# Fitting a minibinder to a DUF6998 domain

How can one small protein satisfy a surface that is oily in one place and charged in the next? The site on this target, a DUF6998 domain-containing protein from Alphaproteobacteria, combines helices rich in nonpolar side chains, loops with exposed backbone, and scattered acidic and basic groups. A partner must fit those shapes and compensate for the water it strips from polar atoms.

The target's sequence: MSDDNAFRVRQILAEVRRLAVEYKALTGKPLGVTGEVAEHLAAEILGLDLADARSPGFDAIRTRDGRRERIQIKGRVIPRRNGASQRVGTIKRDAECDAVVLVLMDPDTFDALEIWEADMDAVRQRLAQPGSKARARGSLGVSEFRALAERIYP

The starting binder, 68 residues in four helices: NAVAEVVRQFFDFIIELLENGNPDVAREVFKIAFSDDDEDEEDIEEMFEVFKKNPDEQAEKFAKYFVQ

A model of the two together, with the target as the first chain:
Amino acid sequence: MSDDNAFRVRQILAEVRRLAVEYKALTGKPLGVTGEVAEHLAAEILGLDLADARSPGFDAIRTRDGRRERIQIKGRVIPRRNGASQRVGTIKRDAECDAVVLVLMDPDTFDALEIWEADMDAVRQRLAQPGSKARARGSLGVSEFRALAERIYP
Amino acid sequence: NAVAEVVRQFFDFIIELLENGNPDVAREVFKIAFSDDDEDEEDIEEMFEVFKKNPDEQAEKFAKYFVQ
Repeated sequence: MSDDNAFRVRQILAEVRRLAVEYKALTGKPLGVTGEVAEHLAAEILGLDLADARSPGFDAIRTRDGRRERIQIKGRVIPRRNGASQRVGTIKRDAECDAVVLVLMDPDTFDALEIWEADMDAVRQRLAQPGSKARARGSLGVSEFRALAERIYP
Repeated sequence: NAVAEVVRQFFDFIIELLENGNPDVAREVFKIAFSDDDEDEEDIEEMFEVFKKNPDEQAEKFAKYFVQ
């Protein structure tokens, strides 16, 4: 690596650090491409109103029959490897939300392949079952989540 | 849109690192974009290989999802 190239690399890394700080100042959280894509796909496909990034406990509102439902949105890319085990990201079990939506995305295109919805009460009930440190932390497997949920897309 | 501009600049720096022959650094910076996500490193590295094939197209795609 030449001296000029090494210097430019150091400049770029300093700029990247500043951008990461600015992003967090604007949004309240670190960069998370998968999560952001999942939220926008769910909002577009399901007709949800995205909440302010700083809203506690939910990512979107769904209005049906005059009722406002608070939705927590999780996103994962589907791995290409057979047998790969995946987990849904940490679910905020104490959040005041009504449902959890899981968006499963193509790893190459980030298109939504499947969307699943579970009632928050069912999710809390499963997370409360003893015998798993992962559940105690708010984590479910993707297969486990599907078993609690209904496929709502396609 | 201030958020989309920050994200675009972030990916533009990754593209510059690639253009200047620094793919290992570009890969590490690319991983920062998934800091709040639960994707494992293997999956992110596969996404980086896709990114490298069409960097400008990929950067545009990602930035549009950050409209606020």

Every structure and binding effect described here is computed, and none is measured. Each step makes one or two substitutions in the parent, meaning the best design so far, and compares the variant with it.

## Step 1

Problem: Can you tell me whether F11→L improves this binder's affinity for the target?

Solution: No, predicted affinity drops sharply. Binder F11, in the first helix, rests against target V33. Leucine is also nonpolar but is smaller and lacks the flat ring, which may matter for this contact or for the binder's own fold. The variant cannot be placed reliably on the target, so the cause stays uncertain.

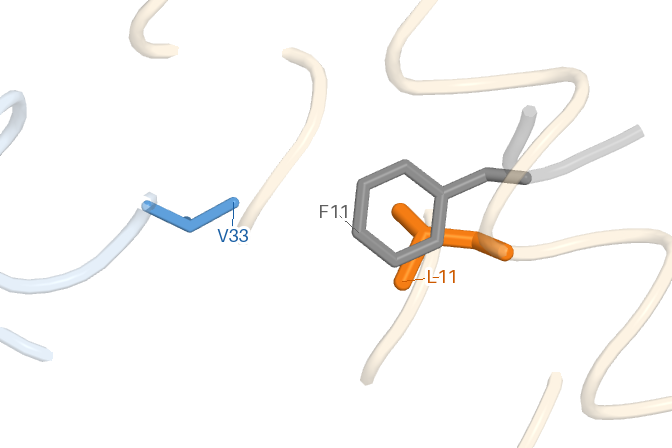
F11→L beside target V33, with the old side chain in gray, the new one in orange and target residues in blue. In every panel, a dashed line is a polar contact in that particular model; the discussion ignores those that don't recur across predictions.

## Step 2

Problem: What does L17→K + F34→L do to binding?

Solution: It greatly weakens predicted binding. In the parent, binder L17 in the first helix meets target V9 and I12, while binder F34 in the second meets target V33. The variant has no trustworthy bound structure. A charge on a nonpolar patch and the loss of a ring are both plausible causes, and we cannot separate them.

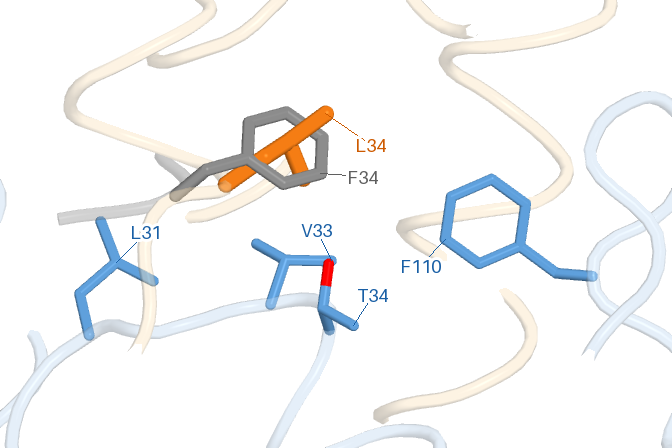
F34→L with target L31, V33, T34 and F110.

## Step 3

Problem: Would the F66→R variant bind better or worse than the parent?

Solution: Far worse, by prediction. Binder F66, in the fourth helix, nestles among target Y23, L31, V33 and E36. Arginine might seem a partner for that glutamate, but no dependable binding mode emerges. The mostly nonpolar surroundings probably make its charge costly to bury.

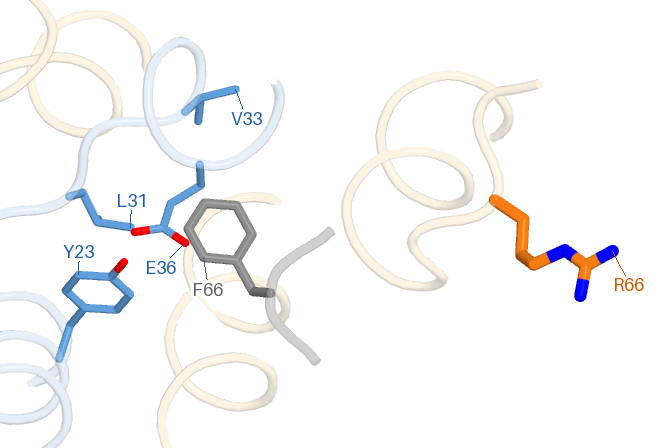
F66→R, with the variant laid onto the earlier design's pose, among target Y23, L31, V33 and E36.

## Step 4

Problem: Does L17→W make this a better or a worse binder?

Solution: A much worse one, as modelled. Tryptophan keeps leucine's contacts with target V9 and I12 and also reaches target R8. However, binder E16 leaves target I12, and binder N22 loses both target V9 and its hydrogen bond to target N5. The bulky ring seems to displace its neighbours, and new contacts elsewhere do not compensate.

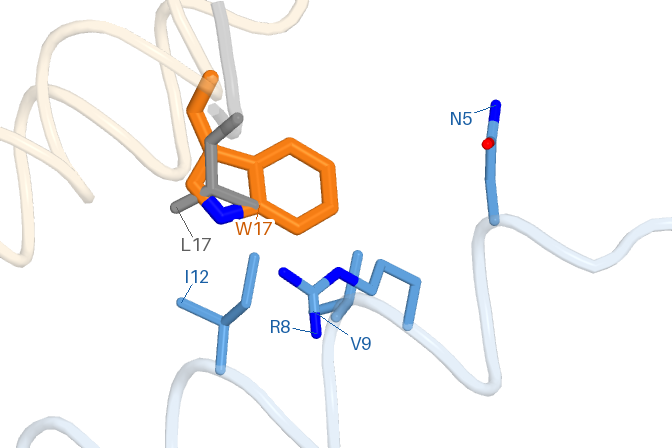
L17→W with target N5, R8, V9 and I12.

## Step 5

Problem: M47→L: keep or toss, binding-wise?

Solution: Keep; predicted binding improves. Binder M47, in the third helix, touches target V77 and F110. Leucine holds both and adds target P107. Binder Y65 also gains target L41, although binder E46 loses its salt bridge to target R80. A branched, less flexible side chain plausibly fits this nonpolar patch more snugly. This variant becomes the parent.

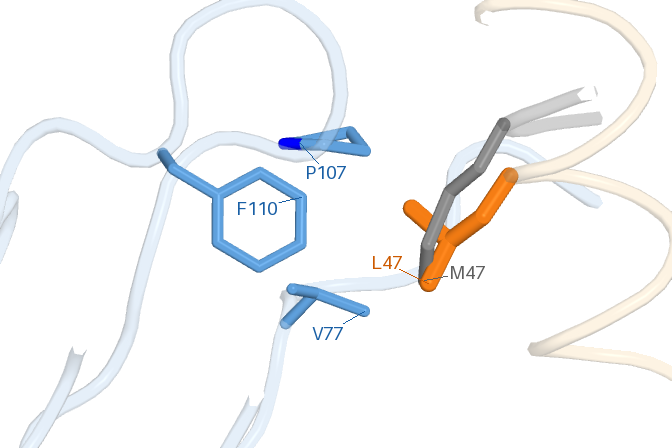
M47→L with target V77, P107 and F110.

## Step 6

Problem: Is binding preserved in the Q9→R + E46→N variant?

Solution: Yes, it is predicted to be essentially preserved. In the first helix, binder R9 keeps glutamine's contact with target L19 and adds a salt bridge to target E15. In the third, N46 gives up the bridge that binder E46 makes to target R81 in this parent. The changes may cancel, or both may matter little. The parent stays.

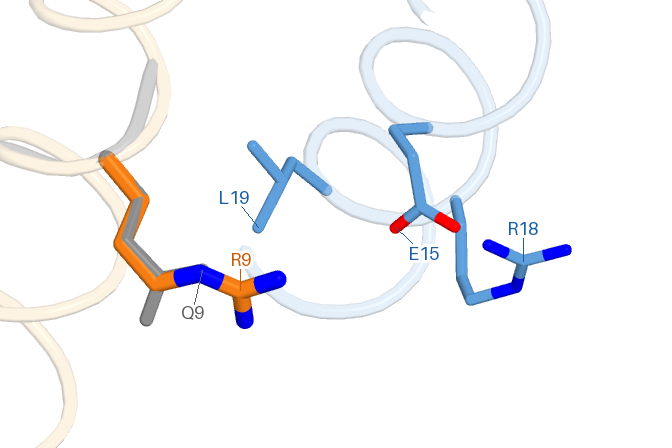
Q9→R with target E15, R18 and L19.

## Step 7

Problem: Would you say that V6→I improves affinity?

Solution: No, computed affinity is steady. Binder position 6, in the first helix, lies against target L19, E22 and Y23 with either side chain. Isoleucine's extra carbon appears to fit without finding a new partner. We keep valine.

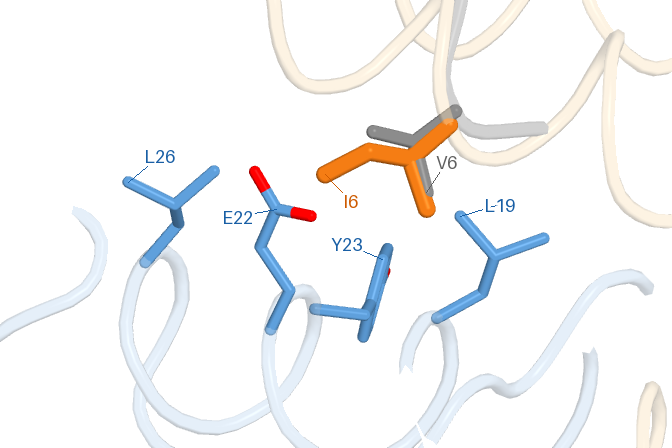
V6→I with target L19, E22, Y23 and L26.

## Step 8

Problem: What does E39→S + K61→E do to binding?

Solution: It weakens modelled binding severely. Binder E39, in the acidic loop between the second and third helices, touches target T34, pairs with target R76 and hydrogen-bonds to the backbone of target V77. Binder K61, in the fourth helix, bonds to the backbone of target D108 and T109.

Neither replacement holds a lasting contact, and binder S35 and D36 lose their backbone bonds to target L31. Serine is probably too short, and glutamate cannot donate lysine's hydrogen bonds. Either could account for the decline.

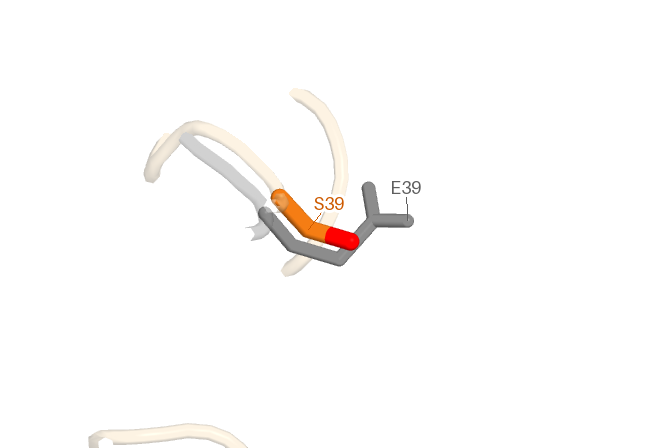
E39→S, with the old binder laid onto the new pose and no target residue near enough to be drawn.

## Step 9

Problem: Would the K61→H variant bind better or worse than the parent?

Solution: Much worse, the prediction says. Histidine keeps the contact and backbone bond with target T109 but misses target D108. Farther away, binder S35 and D36 again lose their bonds to target L31, and binder E39 slips off target T34. Lysine's reach and positive charge may help seat the whole binder, which would also fit step 8.

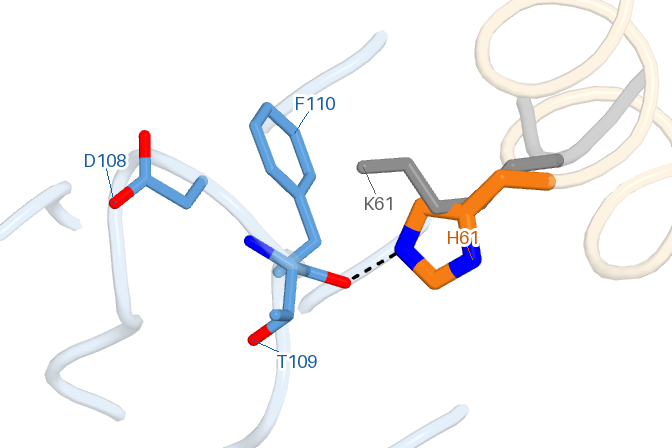
K61→H with target D108, T109 and F110.

## Step 10

Problem: Does F13→R + D43→E give a better or a worse binder?

Solution: A better binder, as predicted. Binder F13, in the first helix, touches target I12, E15, V16 and L19. Arginine loses L19 but keeps the others and forms a salt bridge with E15, despite approaching the like charge of target R8. Its long stem can cover nonpolar surface while its tip meets the acid.

In the third helix, binder D43 pairs with target R76 and R81, whereas E43 pairs only with R76. Binder D38 also gains contact with that arginine. Neither substitution can be credited alone, and both pass into the new parent.

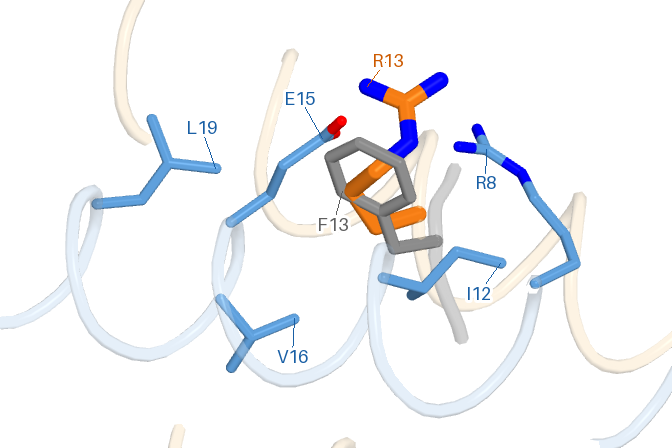
F13→R with target R8, I12, E15, V16 and L19.

## Step 11

Problem: D36→A: keep or toss?

Solution: Toss; computed binding worsens greatly. Binder D36, in the acidic loop, touches target P30 and bonds backbone to backbone with target L31. Alanine keeps the former contact but loses the bond. Binder A33 and E39 also lose hydrogen bonds, to target G32 and T34 respectively. Since alanine has the same backbone atoms, we infer that aspartate's side chain helps hold the loop in shape.

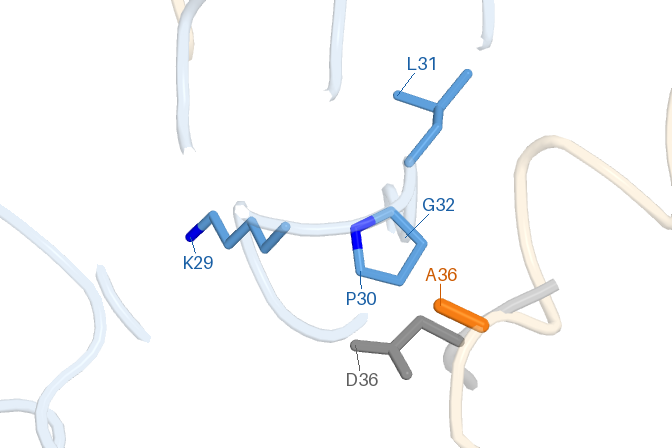
D36→A with target K29, P30, L31 and G32.

## Step 12

Problem: Is binding preserved in the E39→L variant?

Solution: No, it is predicted to fall steeply. In this parent, binder E39 hydrogen-bonds to target T34 and the backbone of target V77, and forms a salt bridge with target R76. Leucine only grazes T34 and R76. With this substitution made alone, the evidence points to the carboxylate, whose bonds a hydrocarbon of similar size cannot make.

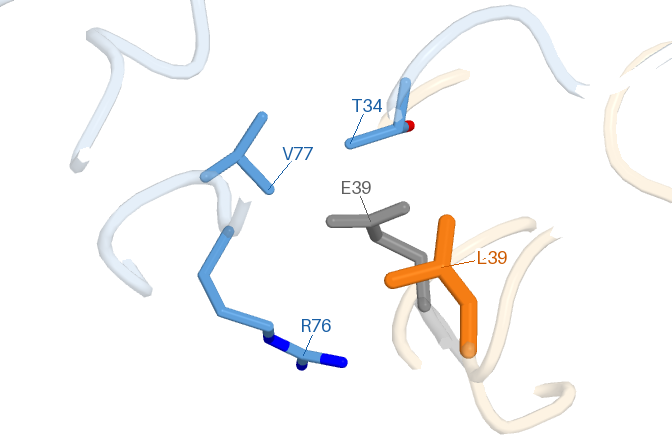
E39→L with target T34, R76 and V77.

## Step 13

Problem: Can you tell me whether Q9→R by itself improves affinity?

Solution: No, predicted affinity is steady. Binder R9 touches target L19, just as glutamine does. The salt bridge from step 6 is absent, perhaps because binder R13 now engages target E15. The parent is unchanged.

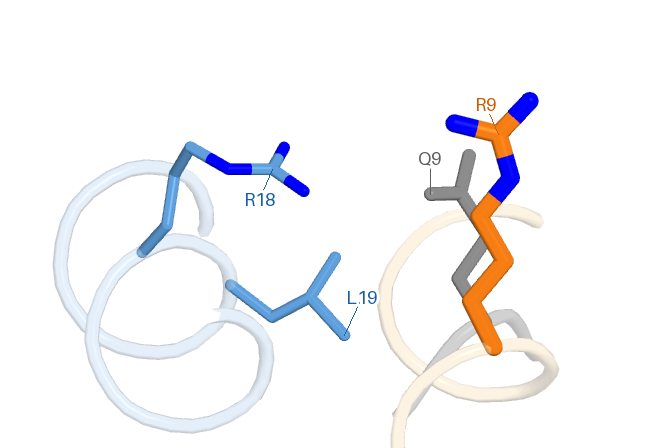
Q9→R with target R18 and L19.

## Step 14

Problem: What does N22→D + D37→A do to binding?

Solution: It markedly weakens predicted binding. Binder N22, in the loop after the first helix, hydrogen-bonds to target N5 and touches target V9; aspartate merely brushes V9. Binder D37, in the acidic loop, bonds to the backbone of target V33, T34 and G35, and alanine loses that grip. Binder S35 and D36 also release target L31.

A carboxylate suits the exposed backbone NH groups at the start of a helix, as here. That makes D37→A the likelier cause, though this pair cannot prove it.

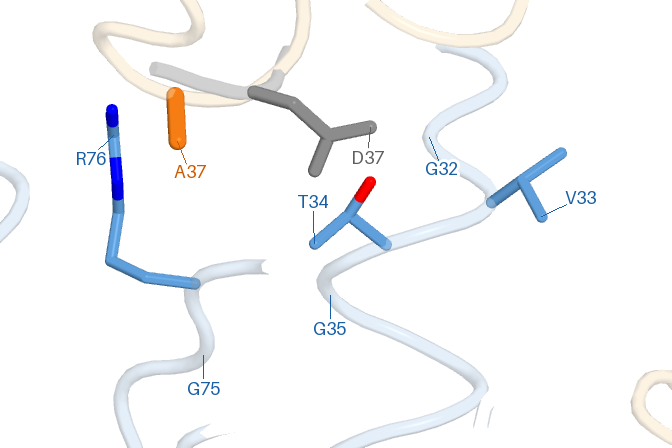
D37→A with target G32, V33, T34, G35 and R76.

## Step 15

Problem: Would the D38→A variant bind better or worse than the parent?

Solution: Worse, according to the prediction. Binder D38, in the acidic loop, lies against target R76 and G89, which alanine scarcely reaches. Binder A33 and S35 lose backbone bonds to target G32 and L31 respectively. Although D38 forms no salt bridge here, its charge near the arginine may help position the loop.

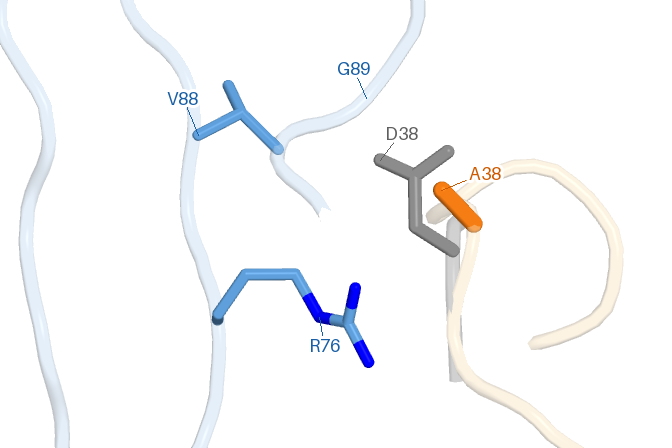
D38→A with target R76, V88 and G89.

## Step 16

Problem: Does D38→R make a better or a worse binder?

Solution: A far worse one, as computed. Binder R38 finds no stable partner in place of target R76 and G89. The same backbone bonds break as in step 15, and binder D36 leaves target P30. A new salt bridge from binder D37 to target R76 does not rescue it. Removing the negative charge hurts and reversing it hurts more, which suggests repulsion from R76, though arginine's bulk may contribute.

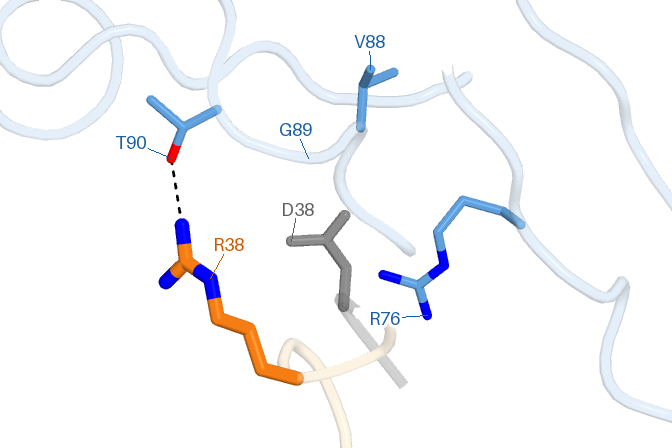
D38→R with target R76, V88, G89 and T90.

## Step 17

Problem: V29→A: keep or toss, binding-wise?

Solution: Keep; modelled binding improves. Binder V29, in the second helix, rests against target V16, whereas alanine only skims target L13 and V16. Binder R13 no longer sits close to target R8, but binder N22 loses its bond to target N5. The contacts do not clearly explain the gain; eased crowding or alanine's liking for helices may contribute. This variant becomes the parent.

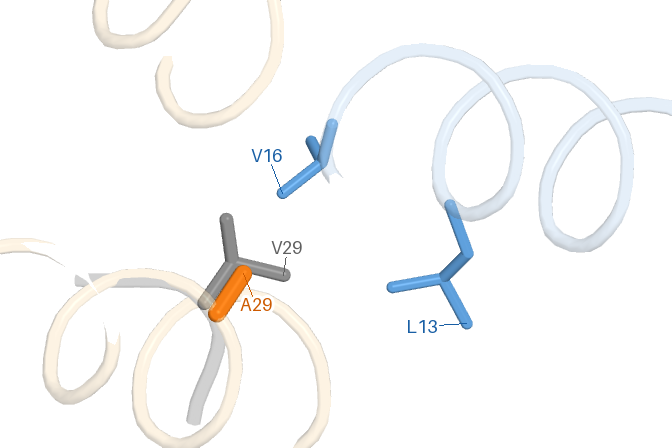
V29→A with target L13 and V16.

## Step 18

Problem: Is binding preserved in the F34→Y + E39→K variant?

Solution: No, predicted binding is greatly reduced. Binder Y34 keeps phenylalanine's contact with target V33 and adds target T34. Binder K39 still touches T34, but loses glutamate's hydrogen bonds and salt bridge and puts a positive charge beside target R76. Given step 12, the charge reversal is the natural suspect, while tyrosine's own effect remains unknown. The parent stays.

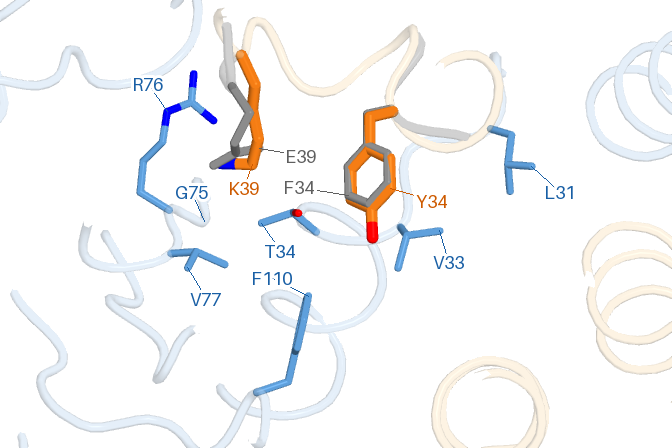
F34→Y + E39→K with target V33, T34, R76, V77 and F110.

## Step 19

Problem: Would you say that Q9→R + E57→R improves affinity?

Solution: No, expected affinity is about the same. Binder R9 again keeps glutamine's contact with target L19. Binder position 57, in the fourth helix, has no persistent target partner with either charge, which probably explains the tolerance. Binder R13 moves back near target R8 without an evident penalty. We retain the parent.

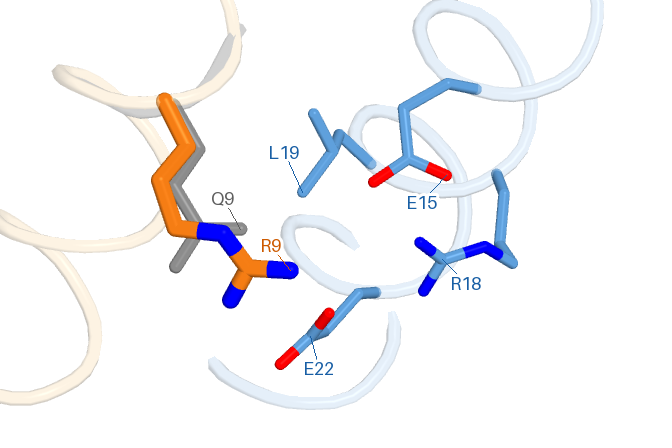
Q9→R with target E15, R18, L19 and E22.

## What the target wants

The best design is the one from step 17, carrying F13→R + V29→A + D43→E + M47→L. It is predicted to bind far better than the starting design, with a confidently modelled interface.

Its sequence: NAVAEVVRQFFDRIIELLENGNPDVAREAFKIAFSDDDEDEEEIEELFEVFKKNPDEQAEKFAKYFVQ

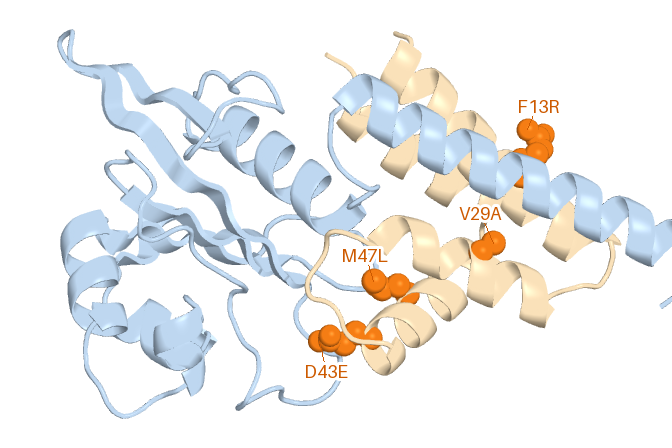
The whole final complex, with the target in pale blue, the binder in pale orange and side chains that differ from the start as orange spheres.

The predictions favor a closely fitted nonpolar face. Binder F11, F34, F62 and F66 gather around target V33, and substitutions at 11 and 66 argue for keeping those rings. Binder V3, V6, V7 and F10 cover the target helix bearing L19 and Y23. Leucine suits binder position 17, against target V9 and I12, and position 47, against target P107 and F110. Larger is not reliably better: tryptophan at 17 fares badly, and alanine beats valine at 29.

They also favor an intact acidic loop. Binder D36 appears to support backbone pairing with target L31, D37 grips the backbone of target V33 to G35, and D38 and E39 face target R76. Binder position 61 prefers lysine beside target T109. Binder R13 near target E15 and binder E43 near target R76 are supported only as a pair, while positions 6, 9 and 57 tolerate the substitutions tried.

The changes to avoid, on these predictions, are burying a charge at binder position 66, trading the loop's acids for small or oily side chains, and pointing a positive charge toward target R76.